Target, a DUF4087 domain-containing protein from Gammaproteobacteria: MKYFVILVSCIIIFSLWPSWSDGPYEVYWIDGEKSLGYSLGEGAYIRRIESPRKMEANEKYISMYACPDDSCGFYYIDKTKDHQFAEASEFVFGPYTKAKFMELQQTMLLPKLDTE

Starting antibody Fv, numbered sequentially along its heavy (H:) and light (L:) chains, with target residues left unprefixed: VH: QVQLQQSDAELVKPGASVKISCKASGYVFTNYYIHWVKQKPEQGLEWIGYINPSSGTGKYNEKFKGKATLTADKSSSTAYMQLNSLTSEDSAVYFCKMEQGFYWGQGTTLTVSS VL: DIVMTQSQKFMSTSLGNRVSVTCKASQNVGNHVAWFQQKPGQSPKTLIYSATIRFSGVPDRFTGSGSGTDFTLTINNVQSEDLAEYFCQQGYAIPLTFGGGTKLEIK

Predicted starting complex, target first:
């Protein structure tokens, strides 16, 4: 019992795994802030958006509710246009209001977020 | 090849202002925040703040609010730090660096002397 | 503000030895600690981030360990080019803060 609990605790170290991930996209903590980033491997990231709160992904898109600079809004990422040398403006879109984002979810088939 | 090239050393009088530049090359400038750090001999390193070059917003160490103003120019891939109302306590080497500590500029020595 | 304390200001060792540079945070900072190397007359360079992860191109003789409040940078098989000052930094909360530094001398 005691060794099993210790072994399980050692194996499941949440600080070693990202809290959320989808392919190269991971939520990580750096410089006093939680961010969504594009992983370069070896724990290095390109920041894509600051202060993510909710995220869902499908094969093409990531839908996101985030609060960069304490200003909250809805975002989506077009994963098909992103790579380690891309500028964010080419594939990160937002912020949108909830109403506008729900319209985009339907017309573009973005991943649904729990907007409650 | 990533490089952060800072402007030359400055010798200025008390009460003046100075603007230190940090020109980035070899990567997509808007993908990474730029941090600024002050180093005095025997006093170590102090974090001043950062600038998001994509949005132009940043955050400051409370100690440097009113002293430092951080900006970025996307068209020239250059970050700037303006230091106001200079005193001898502002004499130091100032570094820019990419977030996560990937790369550092070579440093800019500021000497404030009457 | 979170205080990062490096209790050893100077350390002296010989080539091939193993040395440990320690850093203590005034509160729990998780694994959000970085280590920097600054050689005389140069700007700092990143060695370790997230307490244990080597930055690209850093030799594997540099290892980071610890979490919470107690952190260690270990240099195995010390080389002559390791003559430098070593700083820890917490990245848990703004303002980001640095340790006072540890100067490594090689005899």
């Amino acid at each position: 019992m005691k060794y099993f609990v210790i072994l399980v605790s050692c194996i499941i170290i949440f600080s070693l795994w990202p809290s959320w991930s989808d392919g190269p996209y991971e939520v990580y903590w750096i410089d006093g802030e939680k961010s969504l980033g594009y992983s370069l491997g070896e724990g290095a990231y390109i920041r894509r958006i600051e202060s993510p709160r909710k995220m869902e992904a499908n094969e093409k898109y990531i839908s996101m509710y985030a609060c960069p600079d304490d200003s909250c809004g809805f975002y989506y990422i077009d994963k098909t246009k992103d790579h380690q040398f891309a500028e964010a403006s080419e594939f990160v879109f937002g912020p949108y209001t909830k109403a506008k984002f729900m319209e985009l979810q339907q017309t573009m088939l973005l991943p649904k977020l729990d907007t409650e | 090849q990533v490089q952060l090239q800072q402007s030359d050393a400055e010798l200025v009088k008390p009460g003046a202002s100075v603007k230190i530049s940090c020109k980035a090359s070899g990567y997509v400038f808007t993908n990474y925040y730029i941090h600024w750090v002050k180093q005095k001999p025997e006093q170590g390193l102090e974090w001043i703040g950062y600038i998001n070059p994509s949005s132009g917003t940043g955050k400051y160490n409370e100690k440097f609010k009113g002293k430092a103003t951080l900006t970025a120019d996307k068209s020239s891939s250059t970050a700037y730090m303006q230091l106001n109302s200079l005193t001898s306590e502002d004499s130091a080497v100032y570094f820019c660096k990419m977030e996560q500590g990937f790369y550092w500029g070579q440093g800019t020595t500021l000497t404030v002397s009457s | 503000d979170i205080v990062m304390t490096q209790s050893q200001k100077f350390m002296s060792t010989s080539l091939g030895n193993r040395v440990s540079v320690t850093c203590k945070a005034s509160q729990n900072v998780g694994n959000h600690v970085a280590w920097f190397q600054q050689k005389p007359g140069q700007s700092p360079k990143t060695l370790i981030y997230s307490a244990t992860i080597r930055f690209s191109g850093v030799p594997d003789r540099f290892t980071g360990s610890g979490s919470g409040t107690d952190f260690t940078l270990t240099i195995n098989n010390v080389q002559s080019e390791d003559l430098a000052e070593y700083f820890c930094q917490q990245g848990y909360a703004i303002p980001l803060t640095f340790g006072g530094g540890t100067k490594l001398e090689i005899k």

All structures here were predicted, and the binding outcomes were computed from them rather than measured.

## Trial 1

H:S54N, in CDR-H2, retained the predicted affinity of the starting design. Neither serine nor asparagine made steady contact with the target. Elsewhere, the H:N31 hydrogen bond to R48 and the packing of L:Y49 against A44 disappeared without evident cost. The starting sequence remained the working design.

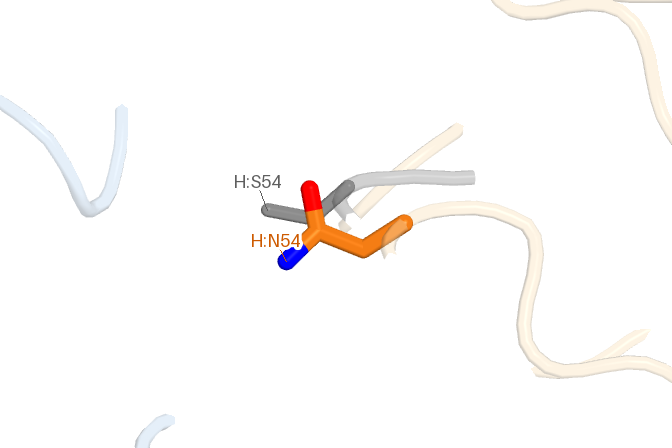
H:S54N, with no target residue near enough to draw; close-ups show the old side chain in gray, the new in orange and target residues in blue. Each close-up shows one of several predicted models, with close polar atoms joined by dashes; the text follows the consensus of the predictions, so the two can differ.

## Trial 2

When H:N31A and H:T57D were introduced, the predicted complex was weaker, and it could not be placed reliably. In CDR-H1, H:N31 had packed against I46 and hydrogen-bonded to R48 and the A86 backbone. In CDR-H2, H:T57 had hydrogen-bonded to D69. Alanine has no polar side chain, and aspartate could repel D69, so either edit may have contributed. Neither was kept.

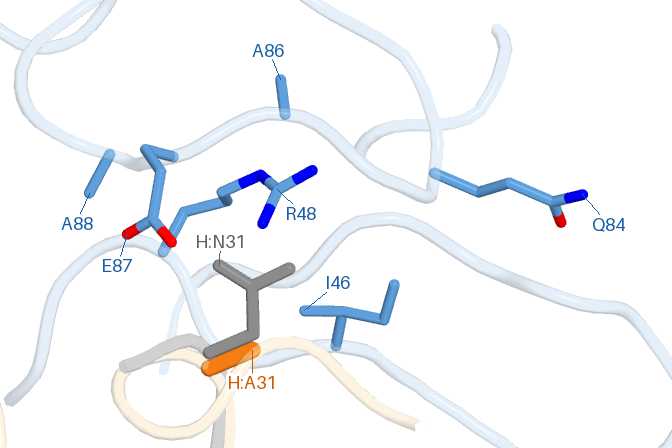
H:N31A beside I46, R48 and A86.

## Trial 3

The model estimated that H:Y50F with H:S55D, both in CDR-H2, greatly diminished binding. H:Y50 had rested against E33 and hydrogen-bonded to it, while H:S55 only grazed D69. The pair removed a hydroxyl near one target carboxylate and added negative charge near another. With no dependable pose, these remained possible causes only, and the pair was dropped.

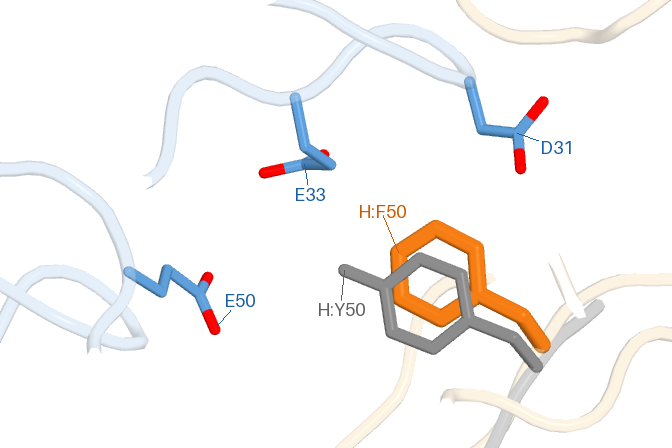
H:Y50F with D31, E33 and E50.

## Trial 4

Where H:H35F and L:Y92P were made, predicted affinity fell sharply, and the binding geometry was unresolved. H:H35 in CDR-H1 had hydrogen-bonded to D31, which phenylalanine's side chain cannot do. L:Y92 in CDR-L3 had packed against W29 and hydrogen-bonded to it through its backbone. Proline removes the aromatic ring and constrains the backbone, so both edits were plausibly disruptive. They were discarded.

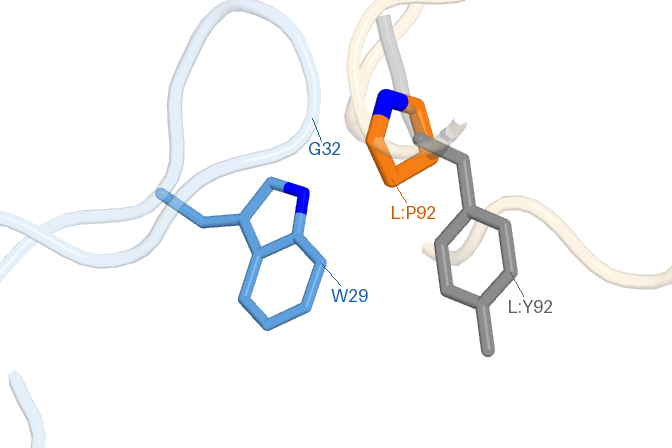
L:Y92P near W29 and G32, with the variant laid onto the earlier design's pose.

## Trial 5

The modelled interface after H:T57V and H:G101D was plausibly more stable. Valine, similar in shape to threonine, still packed against D69 but gave up the hydrogen bond. Position H:101 in CDR-H3 had no steady contact before or after.

Its neighbours gained packing, H:E99 against I30 and H:Q100 against Y45, and L:Y92 formed a backbone hydrogen bond with G32. Meanwhile H:Y50 and H:K59 lost their polar links to E33, and the H:Q100 backbone lost its bond to D31. The binder may have settled differently, though neither edit could be credited alone. Both entered the working design.

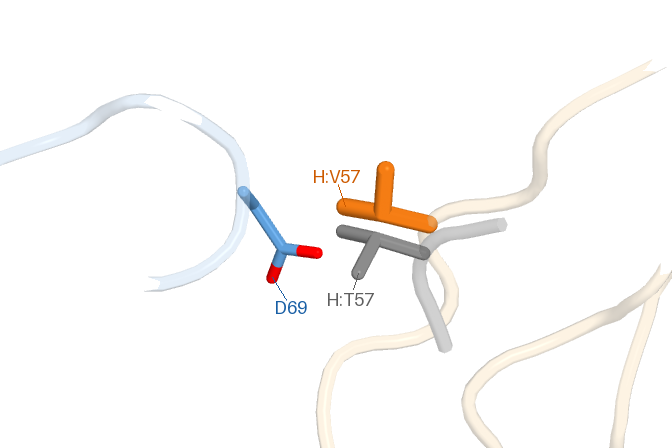
H:T57V next to D69.

## Trial 6

H:N31E with H:S55Y left predicted affinity far below that of the working design, with no trustworthy pose. H:N31 had been contacting I46, R48 and A86, and H:S55 by now hydrogen-bonded to D69. Glutamate might have paired with R48, but it cannot donate a hydrogen bond as asparagine does, and tyrosine is much bulkier than serine. Neither edit was retained.

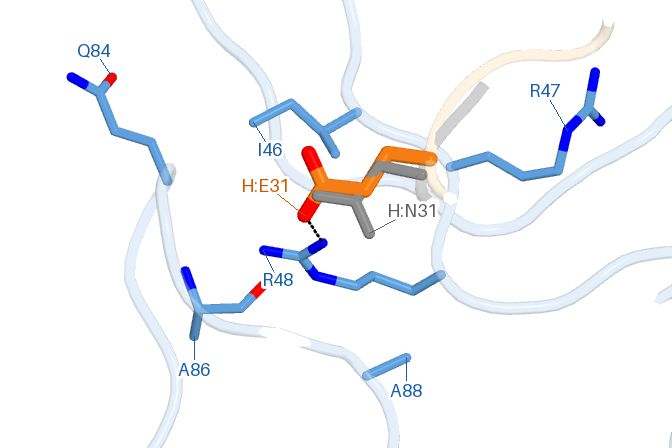
H:N31E among I46, R47, R48 and A86.

## Trial 7

With H:N31M and the framework edit L:Y49N, the computed complex was weaker. Methionine packed against I46 and F85 but lost the hydrogen bonds to R48 and A86. The shorter L:N49 no longer reached the E42 backbone.

H:Y50 and H:K59 recovered their links to E33, while the H:H35 bond to D31 and the packing of H:V28 on F85 and H:E99 on I30 vanished. The recovered contacts apparently did not cover the losses, and the working design stood.

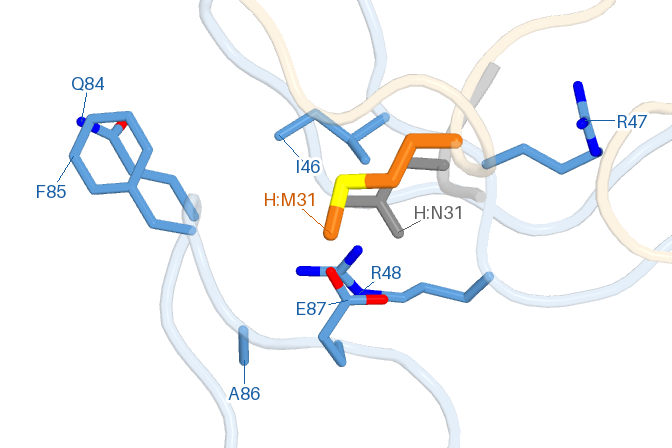
H:N31M with I46, R48, F85 and A86.

## Trial 8

H:E99D, in CDR-H3, was estimated to diminish binding. Aspartate kept the salt bridge to R47 and the unfavorable proximity to D31, but no longer packed against I30. Since the charge was unchanged, glutamate's extra methylene probably mattered for its reach and nonpolar contact. Glutamate stayed.

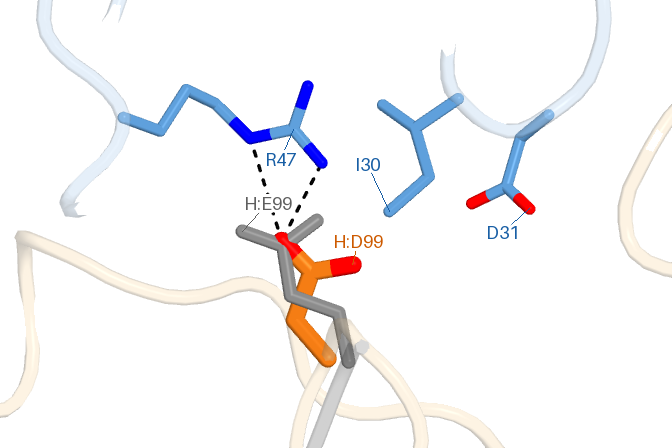
H:E99D with I30, D31 and R47.

## Trial 9

On making H:H35T and L:L96I, expected affinity dropped steeply, and no reliable pose emerged. Both original residues had met D31, H:H35 through a hydrogen bond and L:L96, in CDR-L3, through packing. Threonine may be too short to replace histidine, and isoleucine branches closer to the backbone than leucine. As in trial 4, the effect of replacing histidine was not isolated. The pair was set aside.

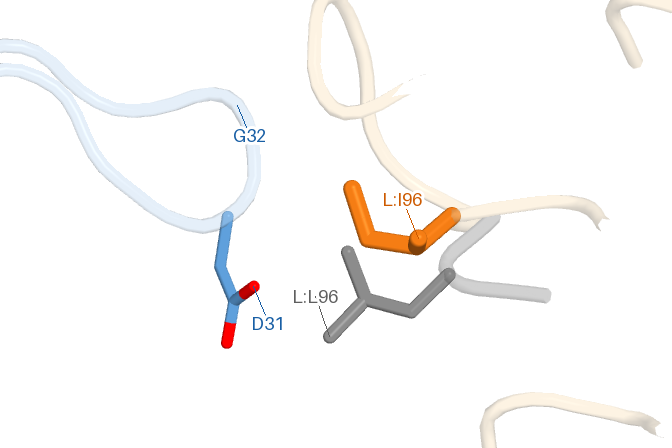
L:L96I near D31 and G32.

## Trial 10

After H:V28L and L:Y49M, the predicted interface was about as stable as before. At H:28 in CDR-H1, leucine kept valine's contact with E87 but lost F85. L:M49 merely brushed E42, without tyrosine's hydrogen bond. Unless the edits offset each other, both contacts were dispensable, suggesting that the lost E42 bond alone did not explain trial 7. The working design was unchanged.

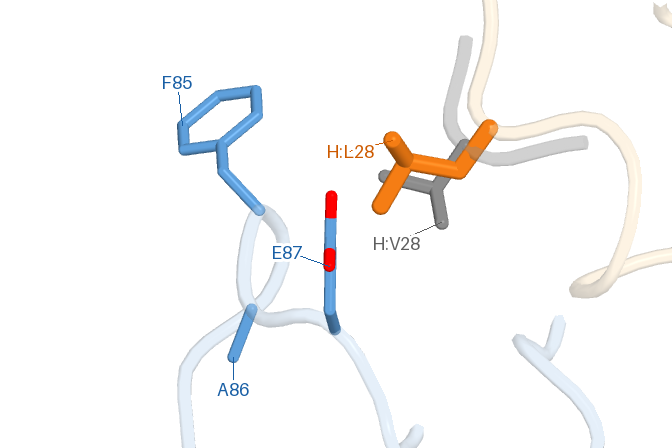
H:V28L beside F85, A86 and E87.

## Trial 11

H:Y50L with L:I53R reduced predicted affinity. H:Y50 had only skimmed D31 and E33, and leucine made no steady contact. In CDR-L2, arginine extended isoleucine's packing on E42 to G43 but formed no salt bridge.

H:Y33 gained a hydrogen bond to E33 and L:G91 a backbone bond to G32, while H:E99 lost its packing on I30. That loss echoed trials 7 and 8, though it may have been a symptom rather than the cause. Neither edit was adopted.

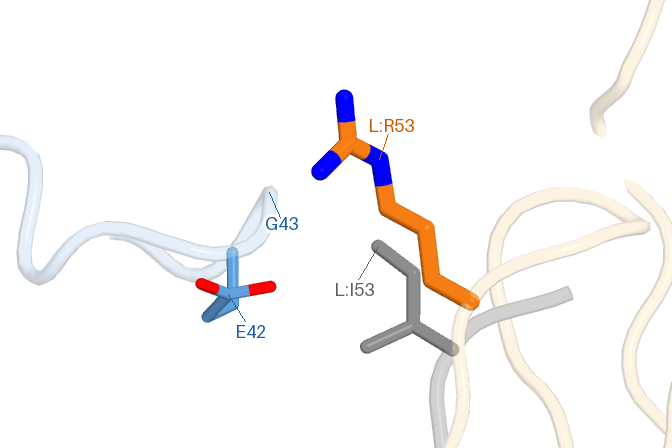
L:I53R alongside E42 and G43.

## Trial 12

Introducing H:Y32R in CDR-H1 made the modelled complex weaker. Tyrosine had packed against I46, whereas arginine made only glancing contact with L40, Y45 and I46. This largely nonpolar patch of strands probably suits a ring better than a flexible, charged chain.

Hydrogen bonds returned from H:Y50 to E33 and H:Q100 to D31, but L:Y92 lost its G32 bond and H:D101 came near the like-charged D31. Tyrosine was retained.

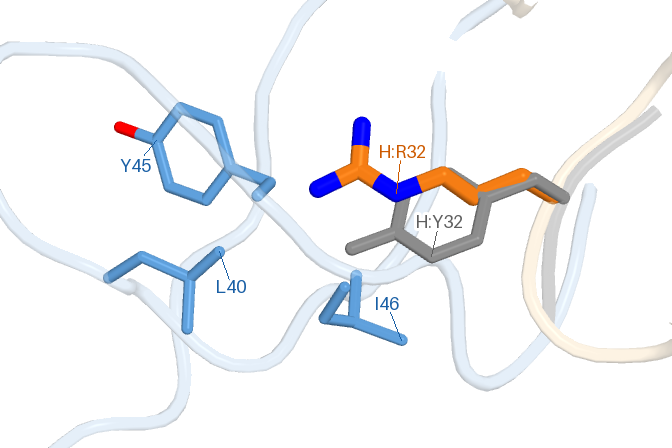
H:Y32R with L40, Y45 and I46.

## Trial 13

The model estimated that H:S54N with L:Y92F boosted binding. H:N54 again made no steady contact. Phenylalanine preserved the packing on W29 and the backbone bonds to W29 and G32, none of which needed the tyrosine hydroxyl. H:N31 gained a backbone hydrogen bond with R47.

The neutral result of trial 1 hinted that L:Y92F mattered more, but that test used a different background, and the local contacts did not explain the gain. Both edits joined the working design.

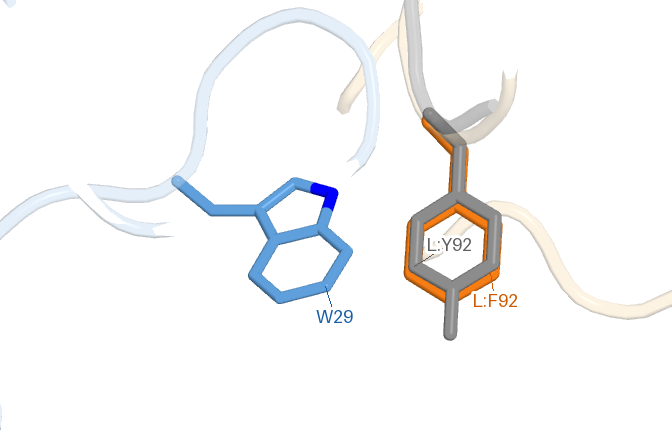
L:Y92F against W29.

## Trial 14

With H:S55Y alone, predicted affinity slipped. Tyrosine packed against P68 in place of serine's hydrogen bond to D69, and a new bond from H:N52 to E50 did not make up the difference. A small hydroxyl side chain seemed better matched to this acidic loop, consistent with trials 3 and 6. Serine stayed.

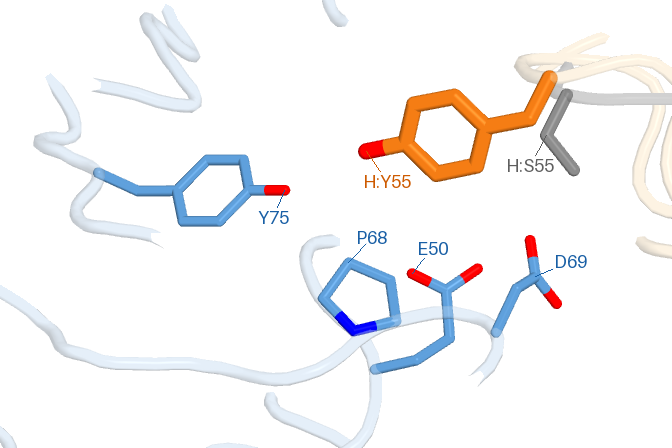
H:S55Y near E50, P68 and D69.

## Trial 15

The computed interface after H:N54Y and H:Q100H was much less stable. H:Y54 reached the helical residue A88, where asparagine had no steady contact. In CDR-H3, histidine kept glutamine's packing on I30 and Y45 and the bond to the Y45 backbone, and also touched Y28 and A44. These contacts did not explain the drop, although fitting the larger rings may have introduced strain. Both edits were dropped.

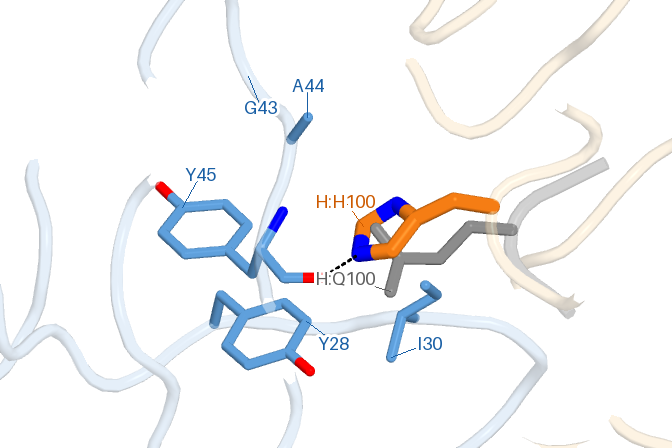
H:Q100H among Y28, I30, A44 and Y45.

## Trial 16

L:I94R, in CDR-L3, improved predicted affinity over the working design. Isoleucine had scarcely reached D31, whereas arginine hydrogen-bonded to the D31 backbone and formed a salt bridge with E33. A long, positive side chain plausibly complemented this acidic turn. H:K59 also gained a salt bridge to D70, while H:N31 lost its bond to R48. The edit was kept.

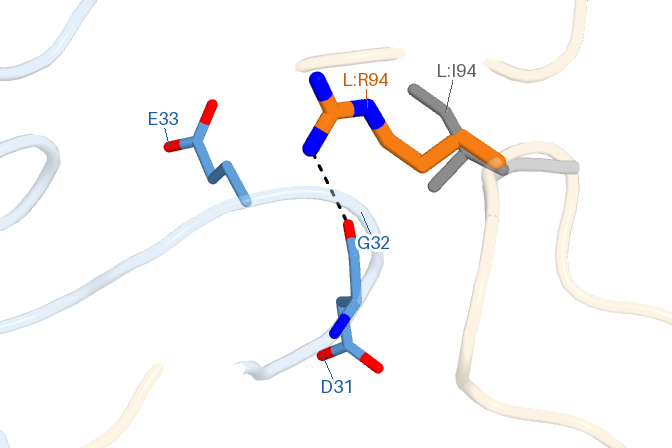
L:I94R with D31, G32 and E33.

## Final design

The best design carried H:S54N, H:T57V, H:G101D, L:Y92F and L:I94R. It was predicted to bind far better than the start, with a confidently modelled interface.

Final sequence: VH: QVQLQQSDAELVKPGASVKISCKASGYVFTNYYIHWVKQKPEQGLEWIGYINPNSGVGKYNEKFKGKATLTADKSSSTAYMQLNSLTSEDSAVYFCKMEQDFYWGQGTTLTVSS VL: DIVMTQSQKFMSTSLGNRVSVTCKASQNVGNHVAWFQQKPGQSPKTLIYSATIRFSGVPDRFTGSGSGTDFTLTINNVQSEDLAEYFCQQGFARPLTFGGGTKLEIK

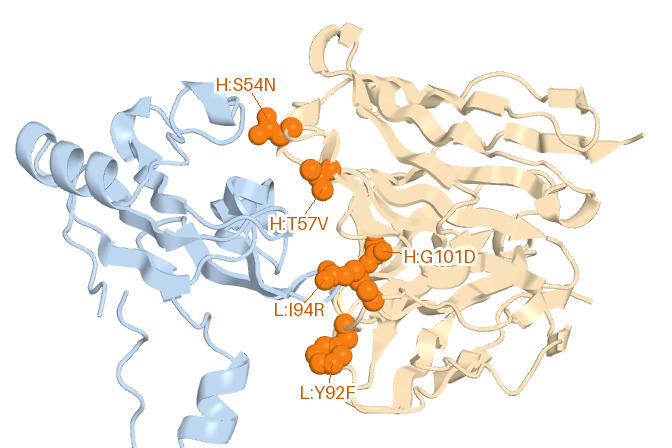
The final complex, with the target in pale blue, the binder in pale orange and side chains differing from the start as orange spheres.

## What the target wants

The predictions favored donors and positive charge around the target's acidic sites: arginine at L:94 for D31 and E33, and a small serine at H:55 for D69. The best design also retained H:H35 and L:L96 against D31, and H:K59 paired with E33 and D70.

Along the strands, they favored aromatic rings at H:32 against I46 and L:92 against W29, and a glutamate at H:99 long enough to touch I30 while pairing with R47. H:N31 and H:Q100 supplied packing and backbone-directed hydrogen bonds, and H:Y33 met R47 and E50. Support for H:31, H:35, H:100 and L:96 was less direct, since they were only edited in pairs, while H:28 and L:49 appeared more tolerant.

The predictions argued against shortening H:99, adding bulk at H:55 or putting arginine on the I46 patch, and, more tentatively, against acids near D69 or proline at L:92. Extra contacts alone were no assurance of tighter predicted binding, and added positive charge helped only where it found an acidic partner to pair with.